# Antibody substitutions against a HIT domain-containing protein

The target is the HIT domain-containing protein from Sar: MLGAGVRDTDPPTLFDKIISGEIPAAIVKQDDKMMAFKDINPAGPAHVLIIPKDRNGLTRLGKASVEHKEILGHLMVTAAEISNDKSLGFGDGARIVVNDGPDGGQEVMHLHVHVIGGRAMQWPPG

Starting antibody Fv, with each chain numbered sequentially: VH: EVQLVESGGGLVQPGGSLRLSCAASGFTFEDDSMVWVRQAPGKGLEWVAFIGPDGELKYYADTMKGRFTISRDNSKNTLYLQMNSLRAEDTAVYYCTRKPLFGPPTNVWGQGTLVTVSS VL: DIQMTQSPSSLSASVGDRVTITCSASSSVFEIYWYQQKPGKSPKPWIYRTDNLESGVPSRFSGSGSGTDFTLTISSLQPEDFATYYCQHRDRHRWTFGQGTKVEIK

Folding the sequences together gives this model.
């Protein structure tokens, strides 16, 4: 099929090094499609990042297309599971954030979902 | 051993320009965000600017906005600060430091480079 | 923007004294950092994430606090602790420093 297997030609990111184990991370959950690990610069008492193991062109959320529905859904279900995990400091809700591109403050060009909680979240975000 | 070495400081007249460099070694430079911090003589620490790992995301303190440009060259493991329209109040020692995104922090500051803005 | 205010600006104390430096944020923050700086030297990271000592920092140092009020404590002041101490808050991309507290040994 055109483009499917060659869509992601961007250089590896820090998150690829975490997936491979080259850089250690505090992994809280993973499967064959995603990895969830603690943010080392937390924005709250509980802060977890969820990433796809295969970036598949998802340098940022703005690159998503219909082919990404399944992985994006999986990431959101994973966020729900994490936000209910009292052992991680969640359970009373969380703010789920995707920073998209420069205006969103995205530092790593590898789609990642933040789950932030363990405290009341303020409005506006940011 | 993680090392950061600032250079490019010197004496410059008001309105002039100067480019600072920060040479990095002992870590994977392209994995980290980088920061400039300055300290005027006898004064405290003041954050100047931030740059993300790929050089795209940049933030500046309000007083430097429009006059200073942070940049990086990952192929040379070097961070830069281009300073234009310099003023007497920009006189300071300028430090670079890293902001690791993940992994154990190797929290190192450079030795600093002095910028003196005087007639 | 969050302002960090340290108290006192300076202090003198004797070897063996317990010394407490405070850092107050203008609004609630999750965690702060501390640095030690000796004259003519660059700042050294000292305490990270409020209460974790950096490698090589003597156990007489401790950090504590939450919300708007944080402290650095030296349980038994030693001559080598003469320095200026800075607190810092980190927004994800922006850093804010306290004005510093100079500790002098009598």

All structures and binding effects here are computed predictions, not measurements.

## Step 1

Heavy-chain Pro53Gly, Leu101Arg and Gly103Leu are made together on the starting design, the initial template. Pro53 rests against target Glu107, Leu101 against target Leu14 and Glu107, and Gly103 grazes target Ile40. What consequence do these substitutions have for binding?

Result: Predicted binding becomes much weaker, and the template is kept. The antibody cannot be placed reliably on the target, so contacts cannot show which substitution is responsible.

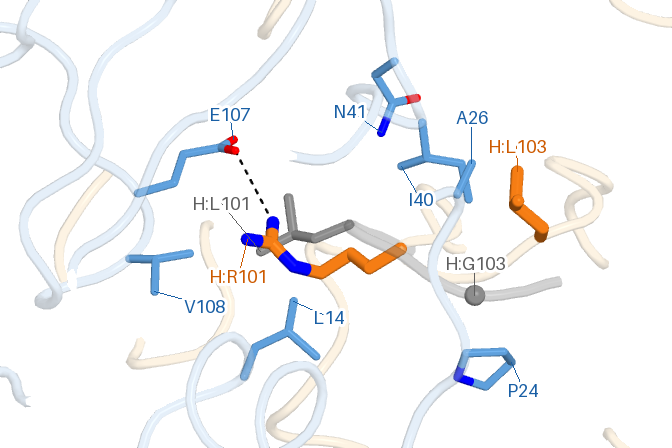
Heavy-chain Leu101Arg and Gly103Leu are shown with old side chains in gray, new ones in orange, and target residues, including Leu14, Ile40 and Glu107, in blue. Each close-up shows one of several predicted models, with close polar atoms joined by dashes; the discussion ignores those that don't recur across predictions.

## Step 2

Heavy-chain Lys58, in CDR-H2, makes no consistent contact with the target. Does Lys58Thr make this antibody a better binder?

Result: No, it is predicted to be about the same, and Lys58 stays. Threonine does not engage the target either, which probably explains why losing the charge matters little.

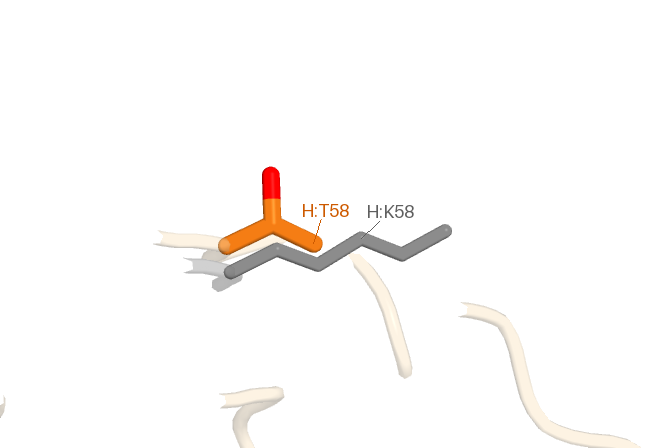
Heavy-chain Lys58Thr is shown with no target residue near enough to draw.

## Step 3

Heavy-chain Phe102, in CDR-H3, sits against a hydrophobic patch of target Leu14, Ile18, Phe37, Ile40 and Leu49. Is Phe102Met a gain, a loss or neutral for binding?

Result: A predicted gain, and Met102 enters the template. Methionine gives up target Leu49, reaches target Ala25 and keeps the other contacts. The patch may accommodate a slimmer side chain more easily than a rigid ring.

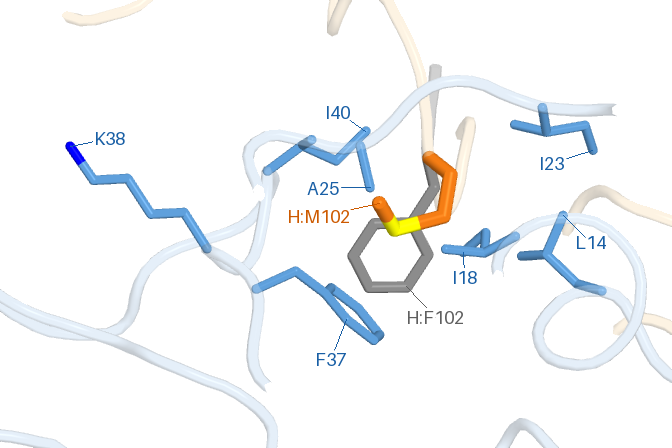
Heavy-chain Phe102Met is shown with target Leu14, Ile18, Ala25, Phe37 and Ile40.

## Step 4

Heavy-chain Glu56, in CDR-H2, has no regular partner on the target. What is the binding verdict on Glu56Arg?

Result: Indifferent, with no real change predicted, so the template keeps Glu56. Arginine only brushes target Met109, apparently too peripheral a contact for the charge reversal to matter on its own.

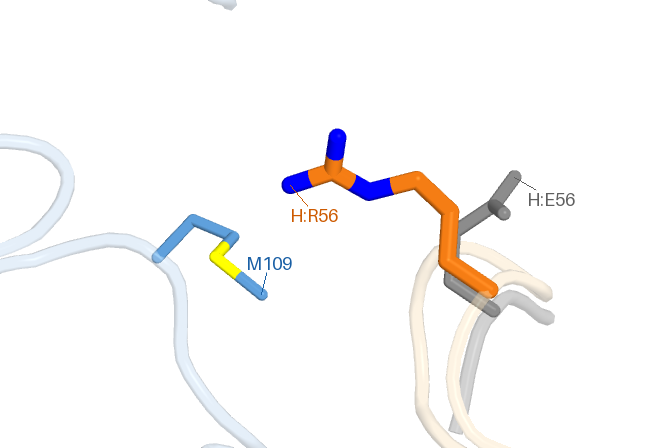
Heavy-chain Glu56Arg is shown beside target Met109.

## Step 5

Light-chain Ile32, in CDR-L1, forms no lasting contact with the target. Would Ile32Val hurt the antibody's grip?

Result: No, binding is expected to hold steady, and the template is unchanged. Valine also makes no persistent contact, and as a similar branched hydrophobic residue it probably preserves the loop's shape.

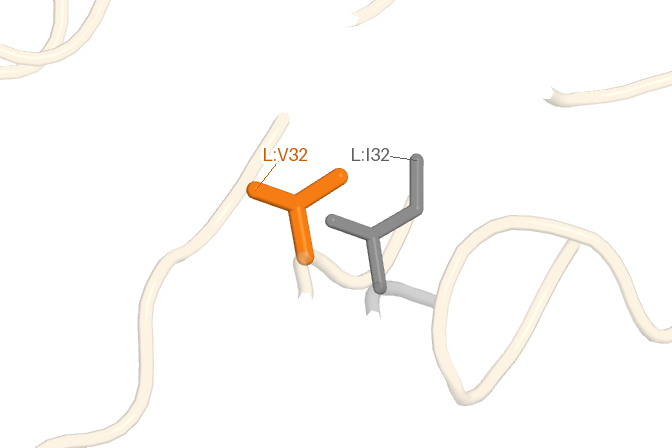
Light-chain Ile32Val is shown without any nearby target residue.

## Step 6

Light-chain Arg92, in CDR-L3, forms a salt bridge with target Asp39 and a hydrogen bond to the backbone of target Asn41. What does Arg92Tyr do to binding?

Result: Predicted binding is essentially unchanged, and Arg92 stays. Tyrosine instead lies against target Gly105 and hydrogen-bonds to its backbone, while light-chain His93 loses its own bond to that backbone. The new interactions seem to roughly offset those lost.

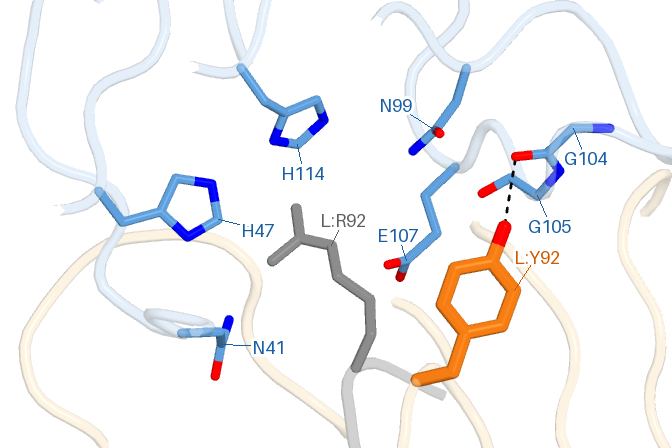
Light-chain Arg92Tyr is shown with target Asn41, Gly105, Glu107 and their neighbors.

## Step 7

Heavy-chain Asp31Leu, Pro100Tyr and Pro104Leu are combined. Asp31, in CDR-H1, touches target Leu14 and forms a salt bridge with target Lys17. In CDR-H3, the Pro100 backbone hydrogen-bonds to target Asn41, while Pro104 has no regular contact. Do these substitutions make a better binder?

Result: No, a far worse one is predicted, and the template stands. No dependable binding mode emerges. Removing both prolines may loosen CDR-H3, but the individual effects cannot be separated.

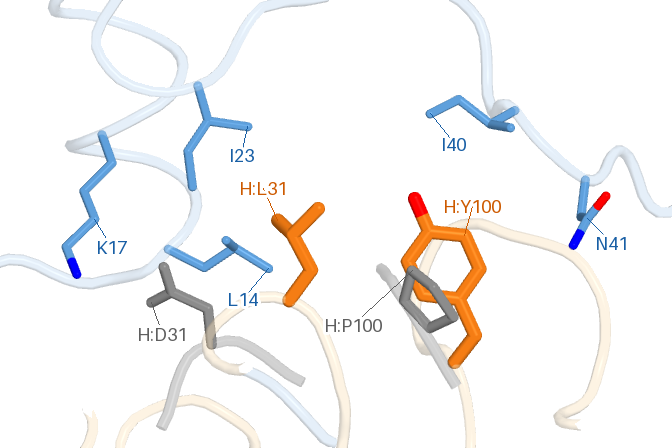
Heavy-chain Asp31Leu and Pro100Tyr are shown with target Leu14, Lys17, Ile23, Ile40 and Asn41.

## Step 8

Heavy-chain Asp31 lies against target Leu14 and Lys17, pairing its charge with the lysine. Is Asp31Tyr a gain, a loss or neutral?

Result: Neutral in the prediction, so Asp31 remains. Tyrosine loses the salt bridge but still touches both residues and extends to target Ile23. Its broader nonpolar surface may compensate for the missing charge pair.

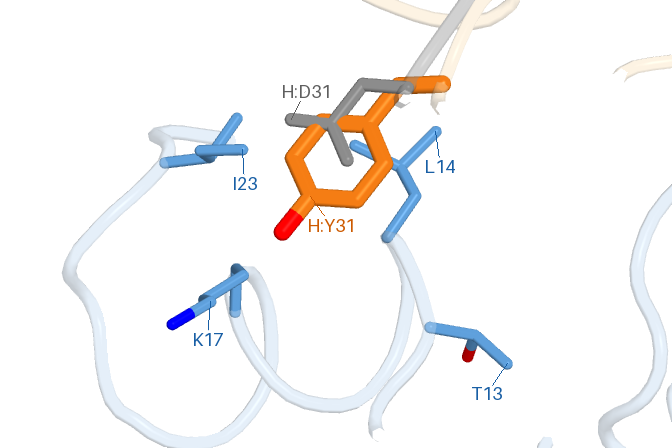
Heavy-chain Asp31Tyr is shown with target Thr13, Leu14, Lys17 and Ile23.

## Step 9

Heavy-chain Tyr59, in CDR-H2, makes only glancing contact with target Pro102 and Gly105. What is the verdict on Tyr59Asp?

Result: Unfavorable, with weaker predicted binding, and Tyr59 is retained. Aspartate makes no consistent target contact, and heavy-chain Met102 loses touch with target Ala25. The ring may support neighboring interface residues, or added negative charge may be unwelcome near the target loop bearing Glu107.

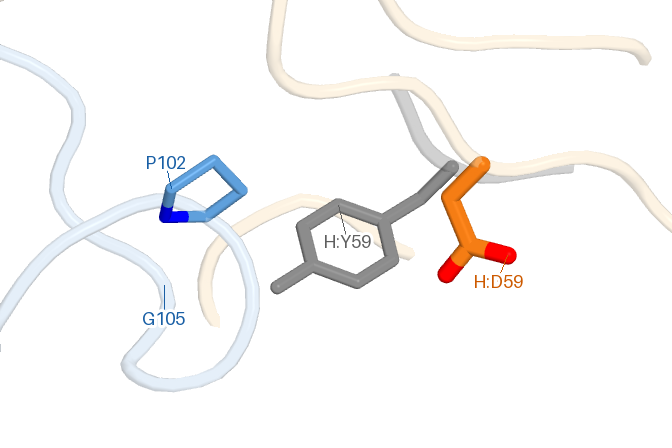
Heavy-chain Tyr59Asp is shown with target Pro102 and Gly105.

## Step 10

Heavy-chain Asp31Ala and Pro105Val accompany light-chain Phe30Leu. Asp31 meets target Leu14 and Lys17, Pro105 has no stable contact, and Phe30, in CDR-L1, covers target Pro42, Gly44 and Pro45. Would this variant hurt the antibody's grip?

Result: Yes, it is predicted to weaken binding greatly, and it is discarded. The modelled complex is too uncertain for contacts to be read. Losing aromatic packing against the target's prolines could contribute, though so could either heavy-chain substitution.

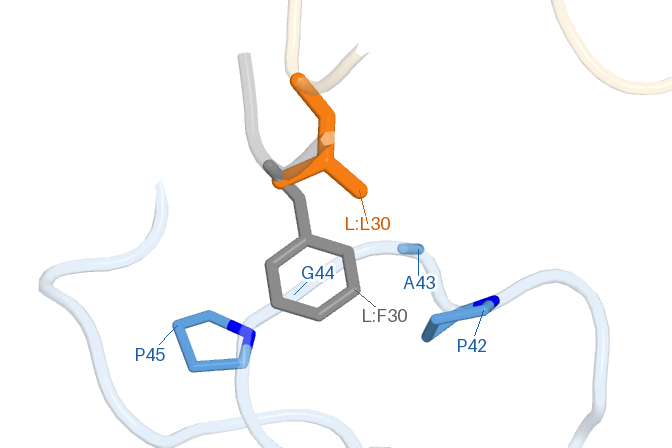
Light-chain Phe30Leu is shown with target Pro42, Ala43, Gly44 and Pro45.

## Step 11

Heavy-chain Asp31Trp and Leu57Gln are combined with light-chain Arg49Ile. Asp31 contacts target Leu14 and Lys17, and Leu57 lies across target Pro102, Gly105 and Glu107. Arg49, in CDR-L2, leans on target Ile40 and hydrogen-bonds to its backbone. What is the consequence for binding?

Result: Computed binding becomes much weaker, and the template is kept. No trustworthy bound arrangement is found. Isoleucine cannot supply arginine's side-chain hydrogen bond, but that is only one possible cause.

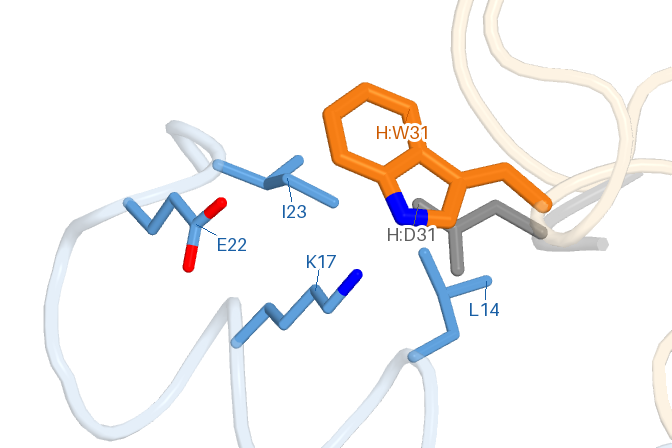
Heavy-chain Asp31Trp is shown with target Leu14, Lys17, Glu22 and Ile23.

## Step 12

Heavy-chain Leu101, in CDR-H3, nestles against target Leu14 and Glu107. Does Leu101Val make a better binder?

Result: No, a worse one is predicted, so Leu101 stays. Valine keeps target Leu14 and gains a backbone hydrogen bond to target Asn41, but loses target Glu107. Packing also disappears between heavy-chain Met102 and target Ala25, and between light-chain Arg49 and target Ile40. Valine is probably too short to span the surfaces that leucine connects.

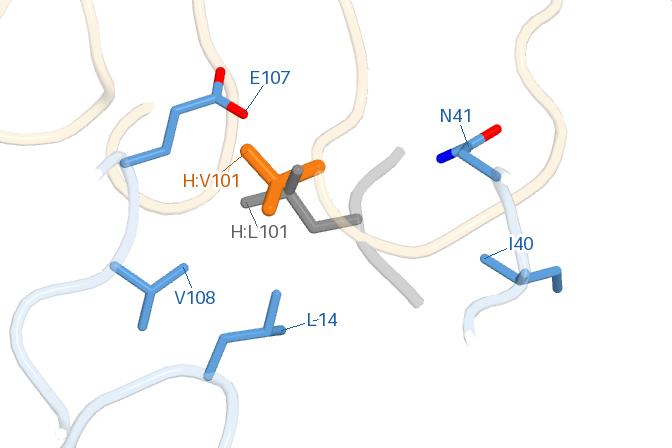
Heavy-chain Leu101Val is shown with target Leu14, Ile40, Asn41, Glu107 and Val108.

## Step 13

Light-chain Glu31, in CDR-L1, just skims target Pro42. Is Glu31Gln a gain, a loss or neutral?

Result: A computed gain, and light-chain Gln31 joins heavy-chain Met102 in the template. Glutamine touches target Pro42 just as lightly, so the contacts do not explain the improvement. Removing a negative charge may suit a site containing target Asp39 and Glu107.

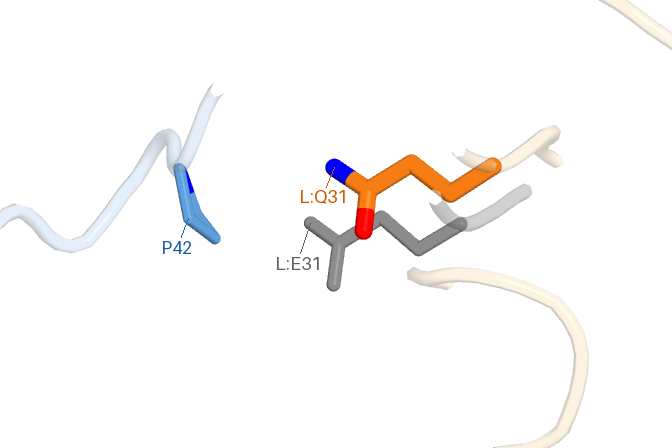
Light-chain Glu31Gln is shown beside target Pro42.

## Step 14

Heavy-chain Leu57Ile and Pro100Lys come with light-chain Ser28Leu. Leu57 rests on target Pro102, Gly105 and Glu107, the Pro100 backbone bonds to target Asn41, and Ser28 grazes target Gln122. What is the binding verdict?

Result: Unfavorable, with weaker modelled binding, and the template stands. Ile57 keeps target Pro102 but trades its other partners for target Gln106 and Met109. Lys100 preserves the backbone bond, and Leu28 settles against target Gln122.

Elsewhere, heavy-chain Glu30, Glu56 and Tyr59 gain interactions with target Lys17, Met109 and Pro102, respectively. However, heavy-chain Asp31 loses its packing against target Lys17, and heavy-chain Ser33 and Pro53 release target Glu107. The losses around that glutamate may outweigh the additions, although no single substitution can be blamed.

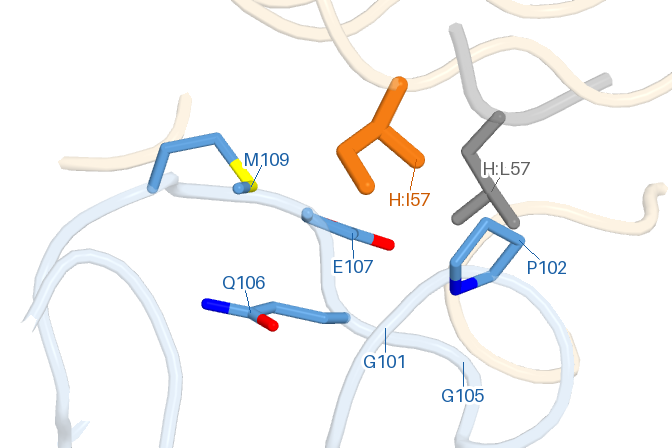
Heavy-chain Leu57Ile is shown with target Pro102, Gly105, Gln106, Glu107 and Met109.

## Step 15

Heavy-chain Glu56Arg, Lys99Arg and Met102Ser are made together. Glu56 has no regular contact, Lys99 in CDR-H3 forms a salt bridge with target Glu107, and Met102 touches target Leu14, Ile18, Phe37 and Ile40. Would this variant hurt the antibody's grip?

Result: No, it is predicted to improve it, and all three substitutions enter the template. Arg56 makes no consistent contact, Arg99 keeps the salt bridge, and Ser102 touches only target Leu14. These contacts do not readily explain the gain. Arginine at 99 may pair better with the glutamate, or added positive charge or reduced bulk may help. Glu56Arg alone is neutral on an earlier template, and neither of the others is isolated, so credit belongs to the combination.

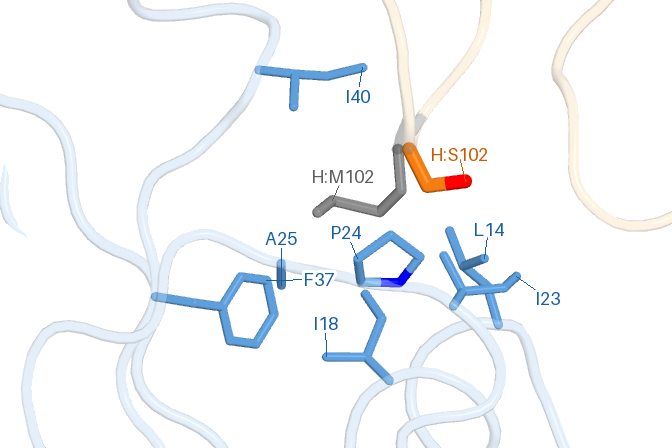
Heavy-chain Met102Ser is shown with target Leu14, Ile18, Phe37, Ile40 and their neighbors.

## What the predictions favor

The best design comes from step 15 and is predicted to bind far better than the start. It carries heavy-chain Glu56Arg, Lys99Arg and Phe102Ser, plus light-chain Glu31Gln, and its interface is modelled with confidence.

Final sequence: VH: EVQLVESGGGLVQPGGSLRLSCAASGFTFEDDSMVWVRQAPGKGLEWVAFIGPDGRLKYYADTMKGRFTISRDNSKNTLYLQMNSLRAEDTAVYYCTRRPLSGPPTNVWGQGTLVTVSS VL: DIQMTQSPSSLSASVGDRVTITCSASSSVFQIYWYQQKPGKSPKPWIYRTDNLESGVPSRFSGSGSGTDFTLTISSLQPEDFATYYCQHRDRHRWTFGQGTKVEIK

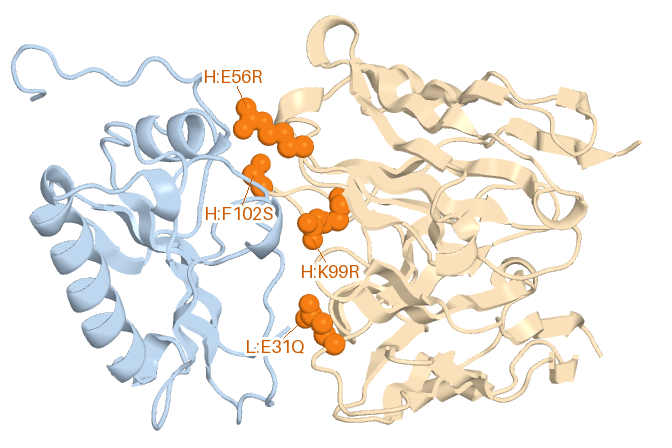
The final complex is shown with the target in pale blue, the antibody in pale orange, and side chains that differ from the start as orange spheres.

The predictions favor a binder that surrounds target Glu107. In the final model, positive side chains at heavy-chain Arg99 and light-chain Arg92 form salt bridges with it. Polar heavy-chain Ser33 and light-chain His93 supply hydrogen bonds, while nonpolar heavy-chain Phe50, Pro53 and Leu57 pack around it.

Along the target loop from Asp39 to Pro45, the favored design uses aromatic packing from light-chain Phe30 and hydrogen bonds from light-chain Gln31, Arg49 and Arg92 and the heavy-chain Pro100 backbone. Neutral glutamine is preferred to glutamate at light-chain position 31.

Other positions are more permissive. Heavy-chain position 102 needs no large ring: methionine improves predicted binding, and serine is accepted in combination. Tyrosine can replace heavy-chain Asp31 or light-chain Arg92 with little computed effect.

The predictions disfavor shortening heavy-chain Leu101 to valine, replacing heavy-chain Tyr59 with aspartate, and trading contacts at target Glu107 for others nearby. Every tested combination that replaces a heavy-chain loop proline also fares worse, which argues for caution, although no proline substitution is tested alone.